Mutations in a minibinder against Sm D2

The target is small nuclear ribonucleoprotein Sm D2 from seed plants.

Target sequence: MSRPMEEDAPSKNEEEEFNTGPLSVLMMSVKNNTHVLINCRNNRKLLGRVRAFDRHCNMVLENVREMWTEPGKTGKGKKKAQPVNKDRFISKMFLRGDSVIIVLRNPK

Starting binder sequence: GLSVEEKKSFLRSLLKSIIKLYREAEEKNADIPKMTIRGKINFFLELANGDDDEDDDNIEILDENGEVVMTKKEFKKLYKSDPEIKELFKELQ

Computed backbone of the complex, before any changes:
């Protein structure tokens, strides 16, 4: 009399992980050519489209706008400094997953 | 900034990790990993084999902290000068 196998099929699975987990945002960007917003360790935000990725969040991004803020300069410190928004455009980049804090769908 | 040898080491390590993922996907015959992994391979193949375009300096490879390691221009110089990197590219094809 054998026990039923209690093990799930171990071959499932990267595909289910990509469809249902946090990586689904990346997969949807690849499939639908949609934008994602990525917060990176260097306090930069990247808005771009994912061309490729892996389970470690290494990715190829296209048409990237890098965005960050800097404190405004007042010179004297008596006036209230307004933050300054900075950006630059990168047409394509390879991004290491270790630099990624969070990936969000483009919030509009 | 990184030295030329540090950039070569970074690129060799990166390509080896991509090759490993590609071979794992081949063993599983998984469409999704091949499609996403193949896009990374195509990025590097286009950098190595593509015509010189006006945007060579506006394509970047970043490190684990989000800092730029090299541009397309620098990548092409390393690819042409380092036989180990060329060998790794043969494995990607």
């Amino acid at each position: 009399m054998s026990r039923p196998m209690e093990e799930d099929a171990p071959s499932k699975n990267e595909e289910e992980e990509f469809n249902t987990g946090p990586l689904s945002v990346l997969m949807m960007s690849v499939k639908n050519n949609t934008h994602v917003l990525i917060n990176c360790r260097n306090n930069r935000k990247l808005l771009g489209r994912v061309r490729a990725f892996d389970r470690h969040c290494n990715m190829v991004l296209e048409n990237v706008r890098e965005m960050w803020t800097e404190p405004g300069k007042t010179g004297k410190g008596k006036k209230k400094a307004q933050p300054v928004n900075k950006d630059r455009f990168i047409s394509k980049m390879f991004l290491r997953g270790d630099s990624v804090i969070i990936v969000l769908r483009n919030p509009k | 900034g990184l030295s030329v040898e540090e950039k070569k080491s970074f690129l060799r390590s990166l390509l080896k990790s991509i090759i490993k993922l590609y071979r794992e996907a081949e063993e599983k015959n998984a469409d999704i990993p091949k499609m996403t992994i193949r896009g990374k391979i195509n990025f590097f193949l286009e950098l190595a084999n593509g015509d010189d375009d006006e945007d060579d300096d506006n394509i970047e490879i970043l490190d684990e902290n989000g800092e730029v390691v090299m541009t397309k221009k620098e990548f092409k110089k390393l690819y042409k000068s380092d036989p180990e990197i060329k060998e790794l590219f043969k494995e990607l094809q």

Every structure and outcome described here is a model's prediction, and none comes from an experiment.

The starting binder is our first baseline. N58P changes a binder loop residue that rests against target I90 and hydrogen bonds through its backbone to target S91. For this mutant, we'd expect binding to be much weaker than the baseline's. Proline keeps those contacts and adds target F89, so the contacts do not explain the loss. Its rigid ring may strain the loop.

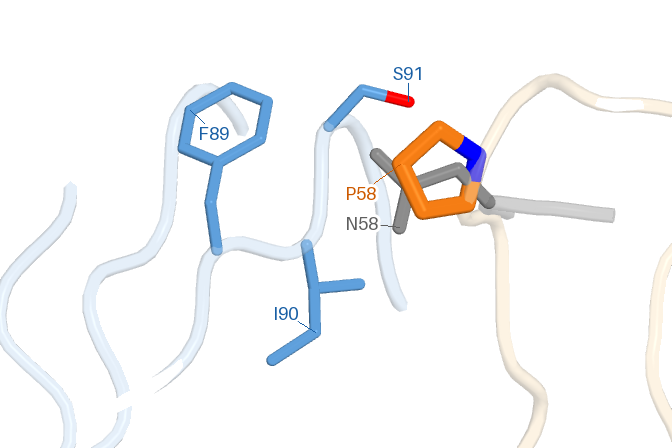
N58P, with the old side chain in gray, the new one in orange, and target F89, I90 and S91 in blue. Each close-up shows one of several predicted models, with close polar atoms joined by dashes; the text follows the consensus of the predictions, so the two can differ.

F43I replaces a ring on the binder's second helix that lies against target V60, K92, M93 and F94. Given this mutation, the binder is expected to fall far short of the baseline. The mutant cannot be placed reliably on the target, so its contacts are unknown. Isoleucine is hydrophobic too, but is probably too short to cover the same surface.

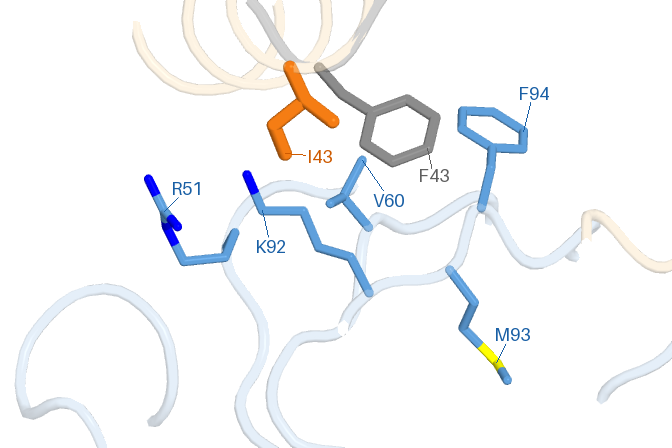
F43I laid onto the baseline's pose, with target V60, K92, M93 and F94.

I61S alters a residue in the binder's first strand that touches target F94. It renders the binder far less potent in the prediction. No dependable bound arrangement emerges, but a small polar serine would plausibly leave the target's aromatic ring poorly covered.

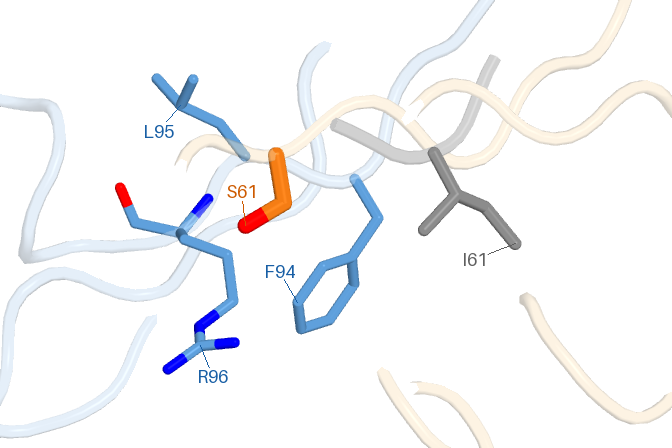
I61S laid onto the baseline's pose, with target F94, L95 and R96.

L62Y changes the next strand residue, which contacts target M93 and L95 and pairs its backbone with target F94. If the binder is given tyrosine here, it will likely bind about as well as the baseline. Tyrosine preserves these contacts and hydrogen bonds to target R88, while binder E60 loses touch with target I90. Gain and loss may cancel, and the baseline keeps leucine.

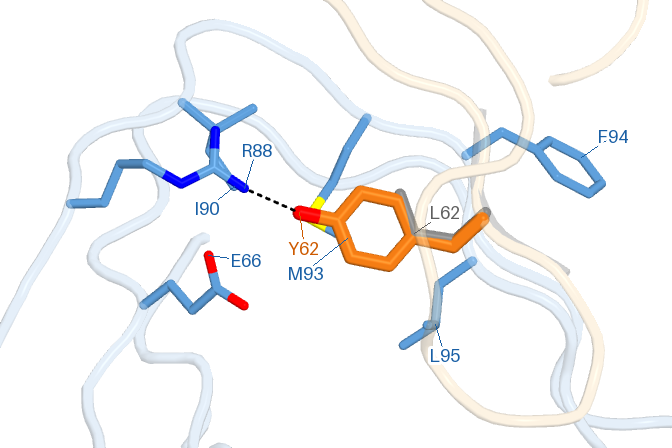
L62Y among target E66, R88, I90, M93, F94 and L95.

D63M replaces a first-strand aspartate that only grazes target R96 and S99. Modeling suggests that the binder loses a great deal of affinity. Methionine makes equally little contact, but its neighbors suffer: binder E64 loses its packing with target D98 and its backbone bond to target S99, and now has its charge near that of D98. Binder G66 also loses its bond to target N42. The aspartate probably shapes the adjoining turn.

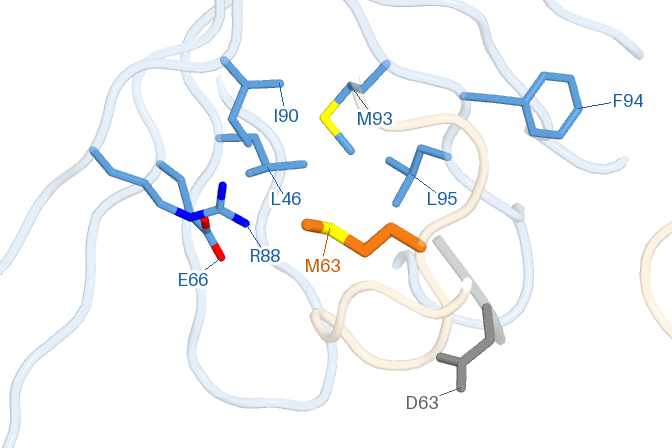
D63M, shown with target L46, M93, F94 and L95.

N58E puts a negative charge in the binder loop where asparagine meets target I90 and S91. Compared with the baseline, it produces looser predicted binding. Glutamate makes backbone bonds to target S91 and K92 but no longer rests on I90, which suggests that the loop sits less snugly.

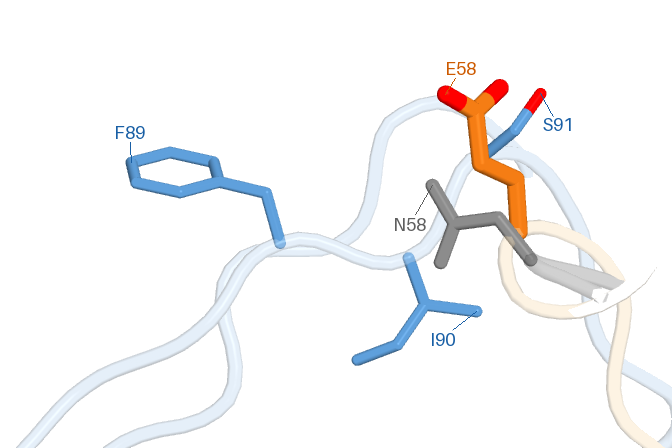
N58E beside target F89, I90 and S91.

E64D shortens a binder loop residue that touches target D98 and shares a backbone bond with target S99. For this mutant, we'd expect binding on par with the baseline's. Both contacts survive, although the aspartate lies near the like charge of D98. Side-chain length seems to matter little here, and the mutation is not kept.

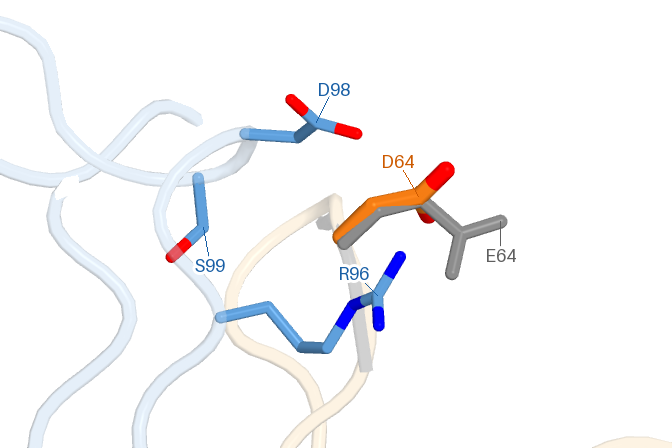
E64D beside target R96, D98 and S99.

L21F enlarges a residue on the binder's first helix that sits against target D54 and H56. With this change, the mutant is expected to fall short of the baseline. Phenylalanine retains H56 but loses D54, perhaps because a flat, rigid ring fits the spot less well than leucine.

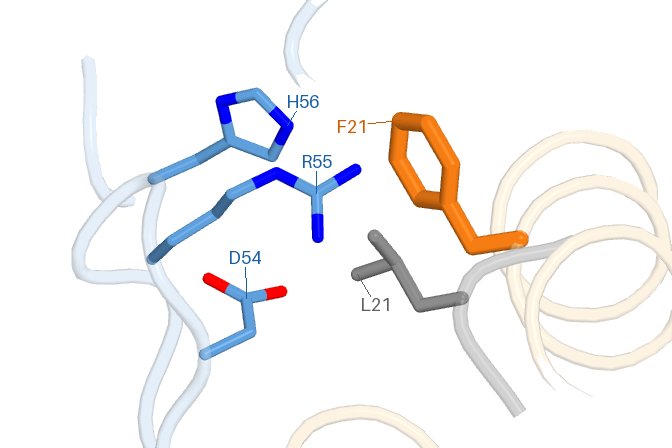
L21F beside target D54, R55 and H56.

N58H brings an imidazole ring to the binder loop, in place of the asparagine next to target I90 and S91. It is predicted to make the binder less potent. Histidine forms backbone bonds with target S91 and K92 but gives up I90. Since three quite different replacements all do worse, asparagine may be supporting a loop conformation that they adopt less easily.

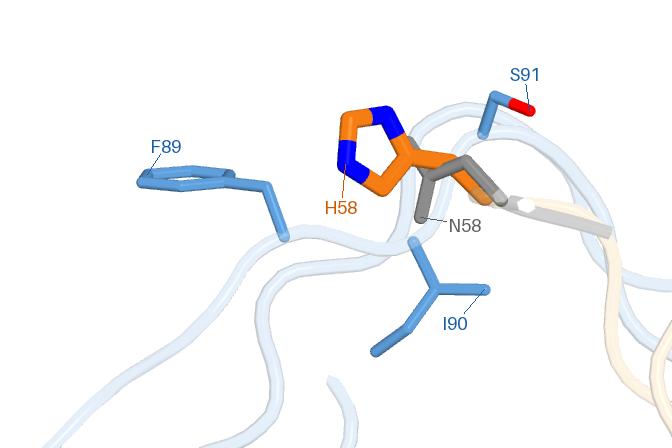
N58H beside target F89, I90 and S91.

L62R places a positive charge on the binder's first strand, where leucine touches target M93 and L95 and pairs with target F94. If the binder is given arginine, it is expected to bind better. Arginine keeps these contacts and adds a salt bridge to target E66. That bridge apparently outweighs the nearby positive charge of target R88 and two losses: binder I18 leaves target F94, and binder N58 bonds less fully to target S91. The L62R mutant becomes the baseline.

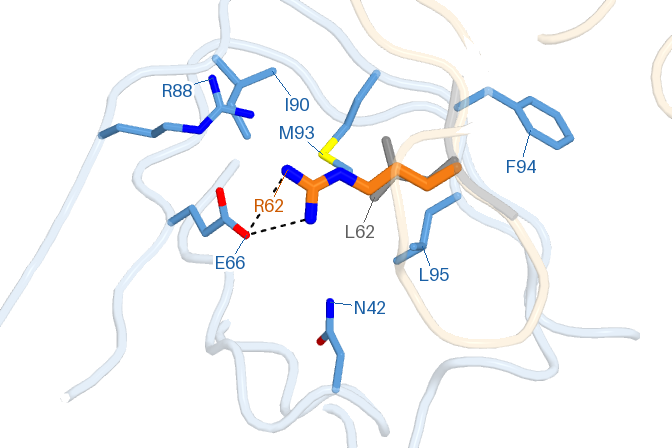
L62R among target E66, R88, M93, F94 and L95.

F43I is now made on this baseline, again removing the binder ring that covers target V60, K92, M93 and F94. Modeling suggests a large loss of affinity. Isoleucine contacts target A52, M59, V60 and F94, but misses K92 and M93. Binder L21 also loses target D54, and binder T36 loses its hydrogen bond to target F53. The helices may shift to make up for the smaller side chain.

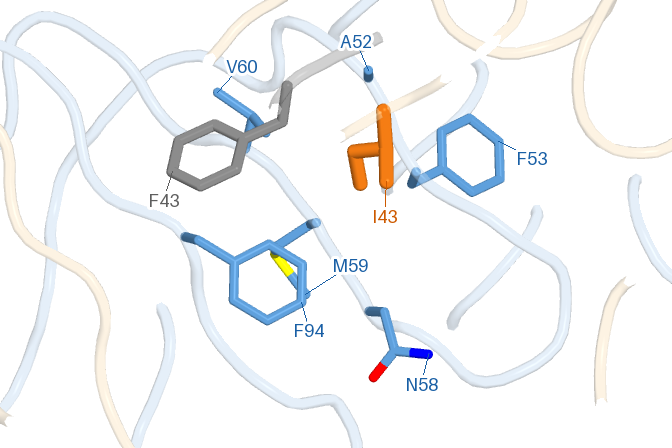
F43I with the old binder laid onto the new pose, near target A52, M59, V60 and F94.

N65D adds a charge to a binder loop residue whose backbone bonds to that of target N42. Compared with the baseline, it produces roughly equivalent computed binding. The bond persists, presumably because it needs no particular side chain, and asparagine stays.

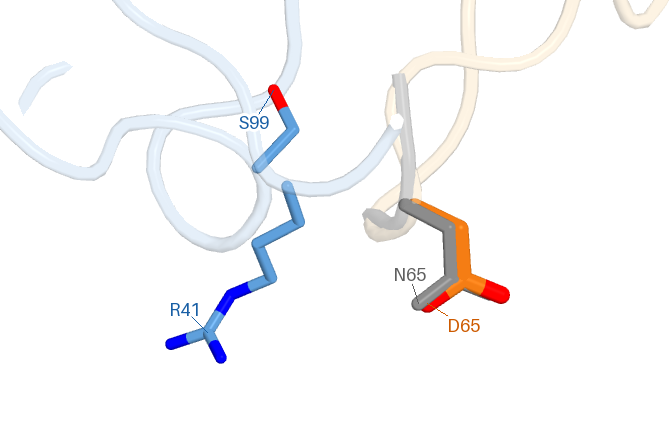
N65D near target R41 and S99.

E60I replaces a first-strand glutamate that forms a salt bridge with target R88, touches target I90 and pairs its backbone with target K92 and F94. Here we'd expect binding to be far weaker than the baseline's. The mutant's position on the target is too uncertain to assign contacts. Isoleucine generally suits strands, so the missing charge is a likely cause.

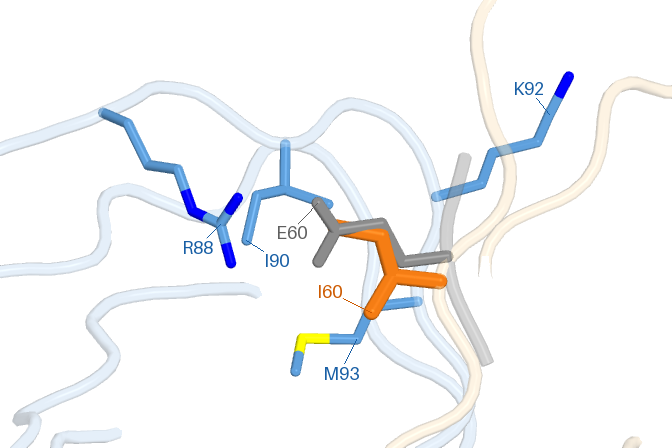
E60I with target R88, I90, K92 and M93.

E67N changes a residue in the binder's second strand that only brushes target N42. Given this mutation, the binder is expected to roughly equal the baseline. Asparagine hydrogen bonds to N42, but such a bond may gain little over bonding to water. The mutation is not carried forward.

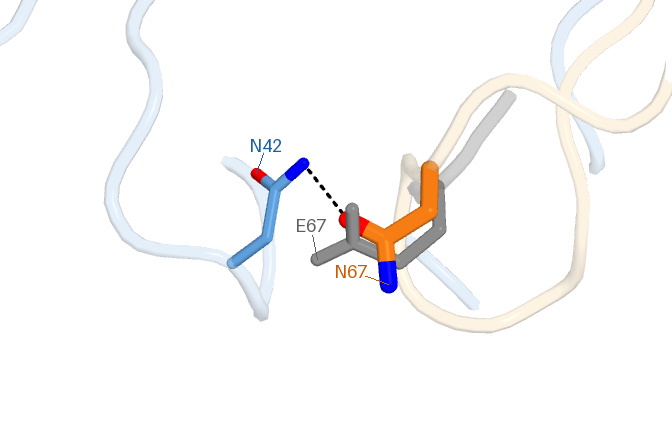
E67N beside target N42.

R62D reverses the charge of the binder residue that bridges to target E66 and lies along target M93 and L95. It renders the binder much less potent in the model. Only the backbone bond to target F94 remains at this position. Binder I18 regains target F94, but binder N65 loses target N42. Aspartate is probably too short and polar for the hydrophobic patch, and cannot pair with the acidic E66.

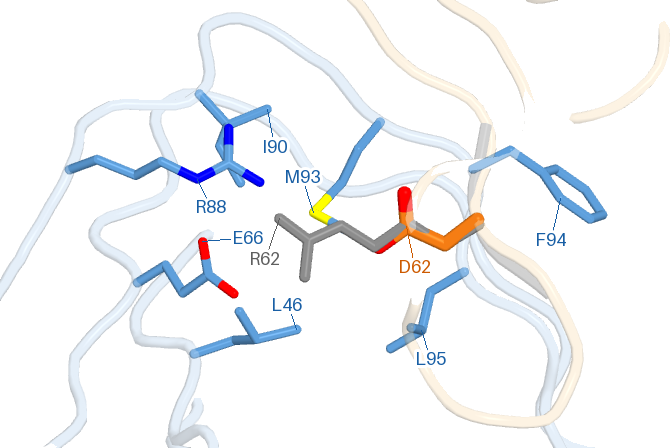
R62D among target E66, R88, M93, F94 and L95.

R62V puts a small hydrophobic side chain in place of the same arginine, with its contacts to target E66, M93 and L95. If the binder is given valine, it will likely bind far worse than the baseline. Valine still touches M93 and L95 and makes backbone bonds to target F94 and R96, and binder I18 and N58 recover their earlier contacts. However, the salt bridge is gone, as is the bond from binder N65 to target N42. Reach seems to matter here along with hydrophobicity.

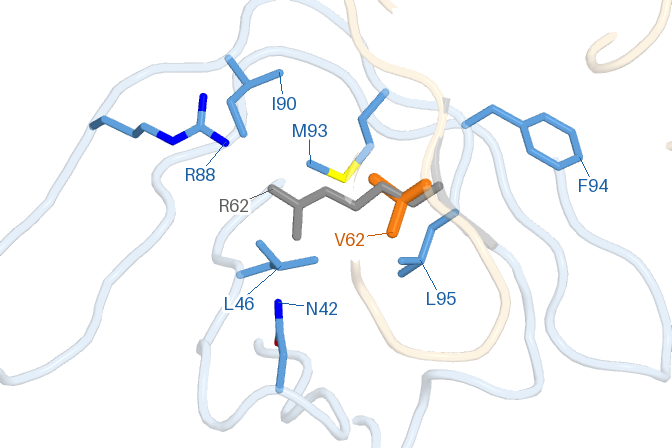
R62V among target N42, R88, M93, F94 and L95.

E46W replaces a glutamate on the binder's second helix that forms a salt bridge with target K92. Modeling suggests that the binder retains about the same affinity. Tryptophan leans against the lysine instead, so nonpolar contact may substitute for the charge pair. The baseline keeps glutamate.

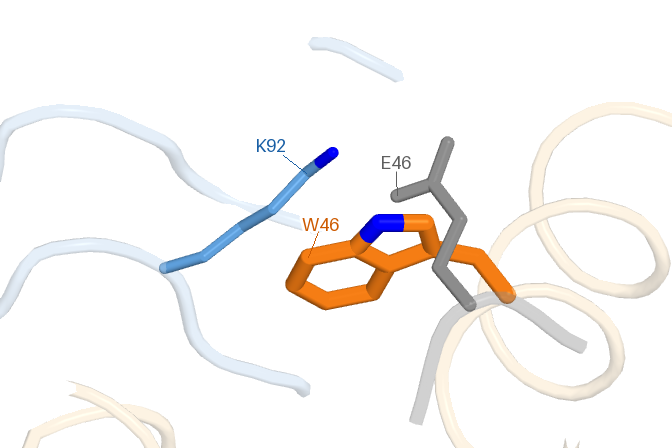
E46W beside target K92.

T36L changes a second-helix threonine that touches target F53 and hydrogen bonds to its backbone. Compared with the baseline, it produces tighter predicted binding. Leucine gives up the hydrogen bond but reaches target F18 and V30 as well as F53. Covering this hydrophobic cluster appears to be worth more than the polar contact, and T36L joins L62R in the baseline.

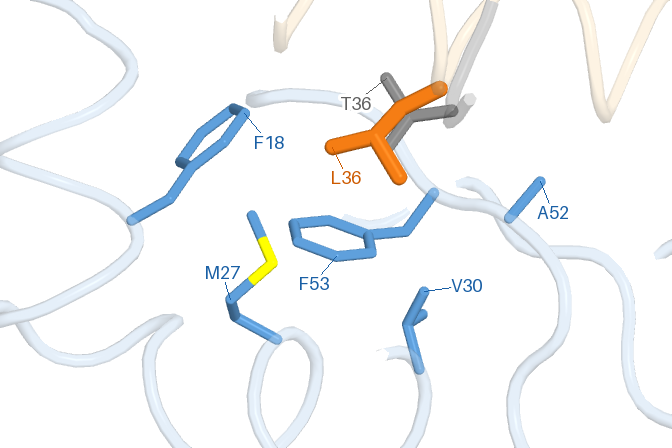
T36L among target F18, M27, V30, A52 and F53.

D31P alters a residue early in the binder's second helix that has no consistent contact with the target. For this mutant, we'd expect binding much like the baseline's. Proline makes no steady contact either, and is probably tolerated because helices often accept it near their start. It is not kept.

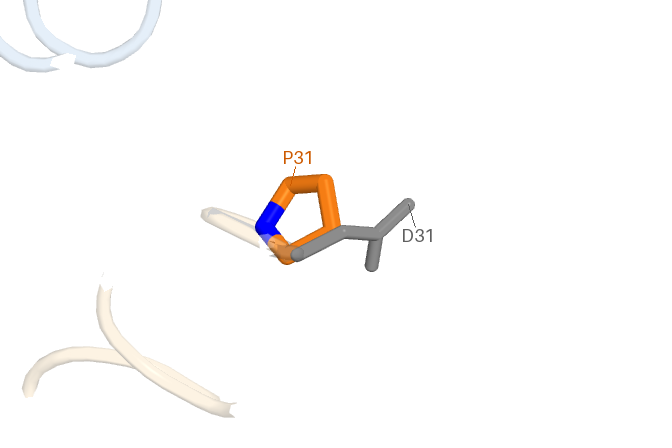
D31P, with no target residue close enough to be drawn.

The best design of the series is T36L/L62R, which has a confidently modeled interface and is predicted to bind far better than the starting binder.

Its sequence: GLSVEEKKSFLRSLLKSIIKLYREAEEKNADIPKMLIRGKINFFLELANGDDDEDDDNIEIRDENGEVVMTKKEFKKLYKSDPEIKELFKELQ

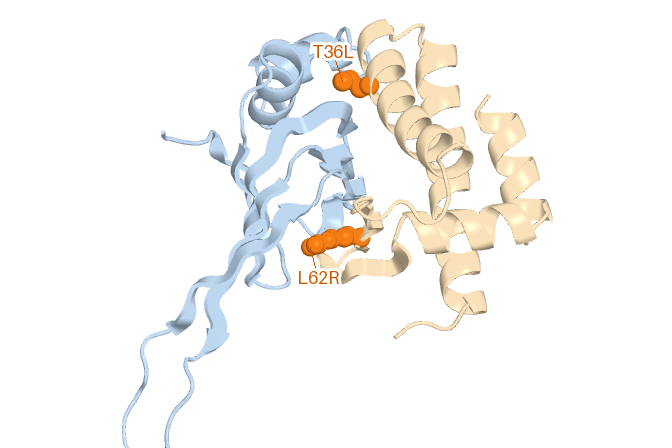
The whole final complex, with the target in pale blue, the binder in pale orange, and the T36L and L62R side chains as orange spheres.

The predictions favor a binder that pairs a strand with the backbone of target K92 and F94 and surrounds F94 with hydrophobic side chains. Binder F43 and I61 are central to this, with L14 and F44 also touching the ring. The preferred residues are an aromatic at 43, a substantial aliphatic at 61, leucine at 21, and leucine at 36 to reach target F18, V30 and F53.

Along the strand, they favor long side chains that combine packing with complementary charge: binder E60 toward target R88, and binder R62 toward target E66. Binder E24 and K40 also form salt bridges, with target R55 and D54, but no mutant tests them. Binder positions 31, 46, 64, 65 and 67 each tolerate the one substitution tried.

The predictions disfavor shrinking binder residues 43, 61 or 62, swapping the glutamate at 60 for isoleucine, and putting phenylalanine at 21. They also favor leaving binder N58 and D63 alone, probably because these residues shape the backbone at either end of the pairing strand.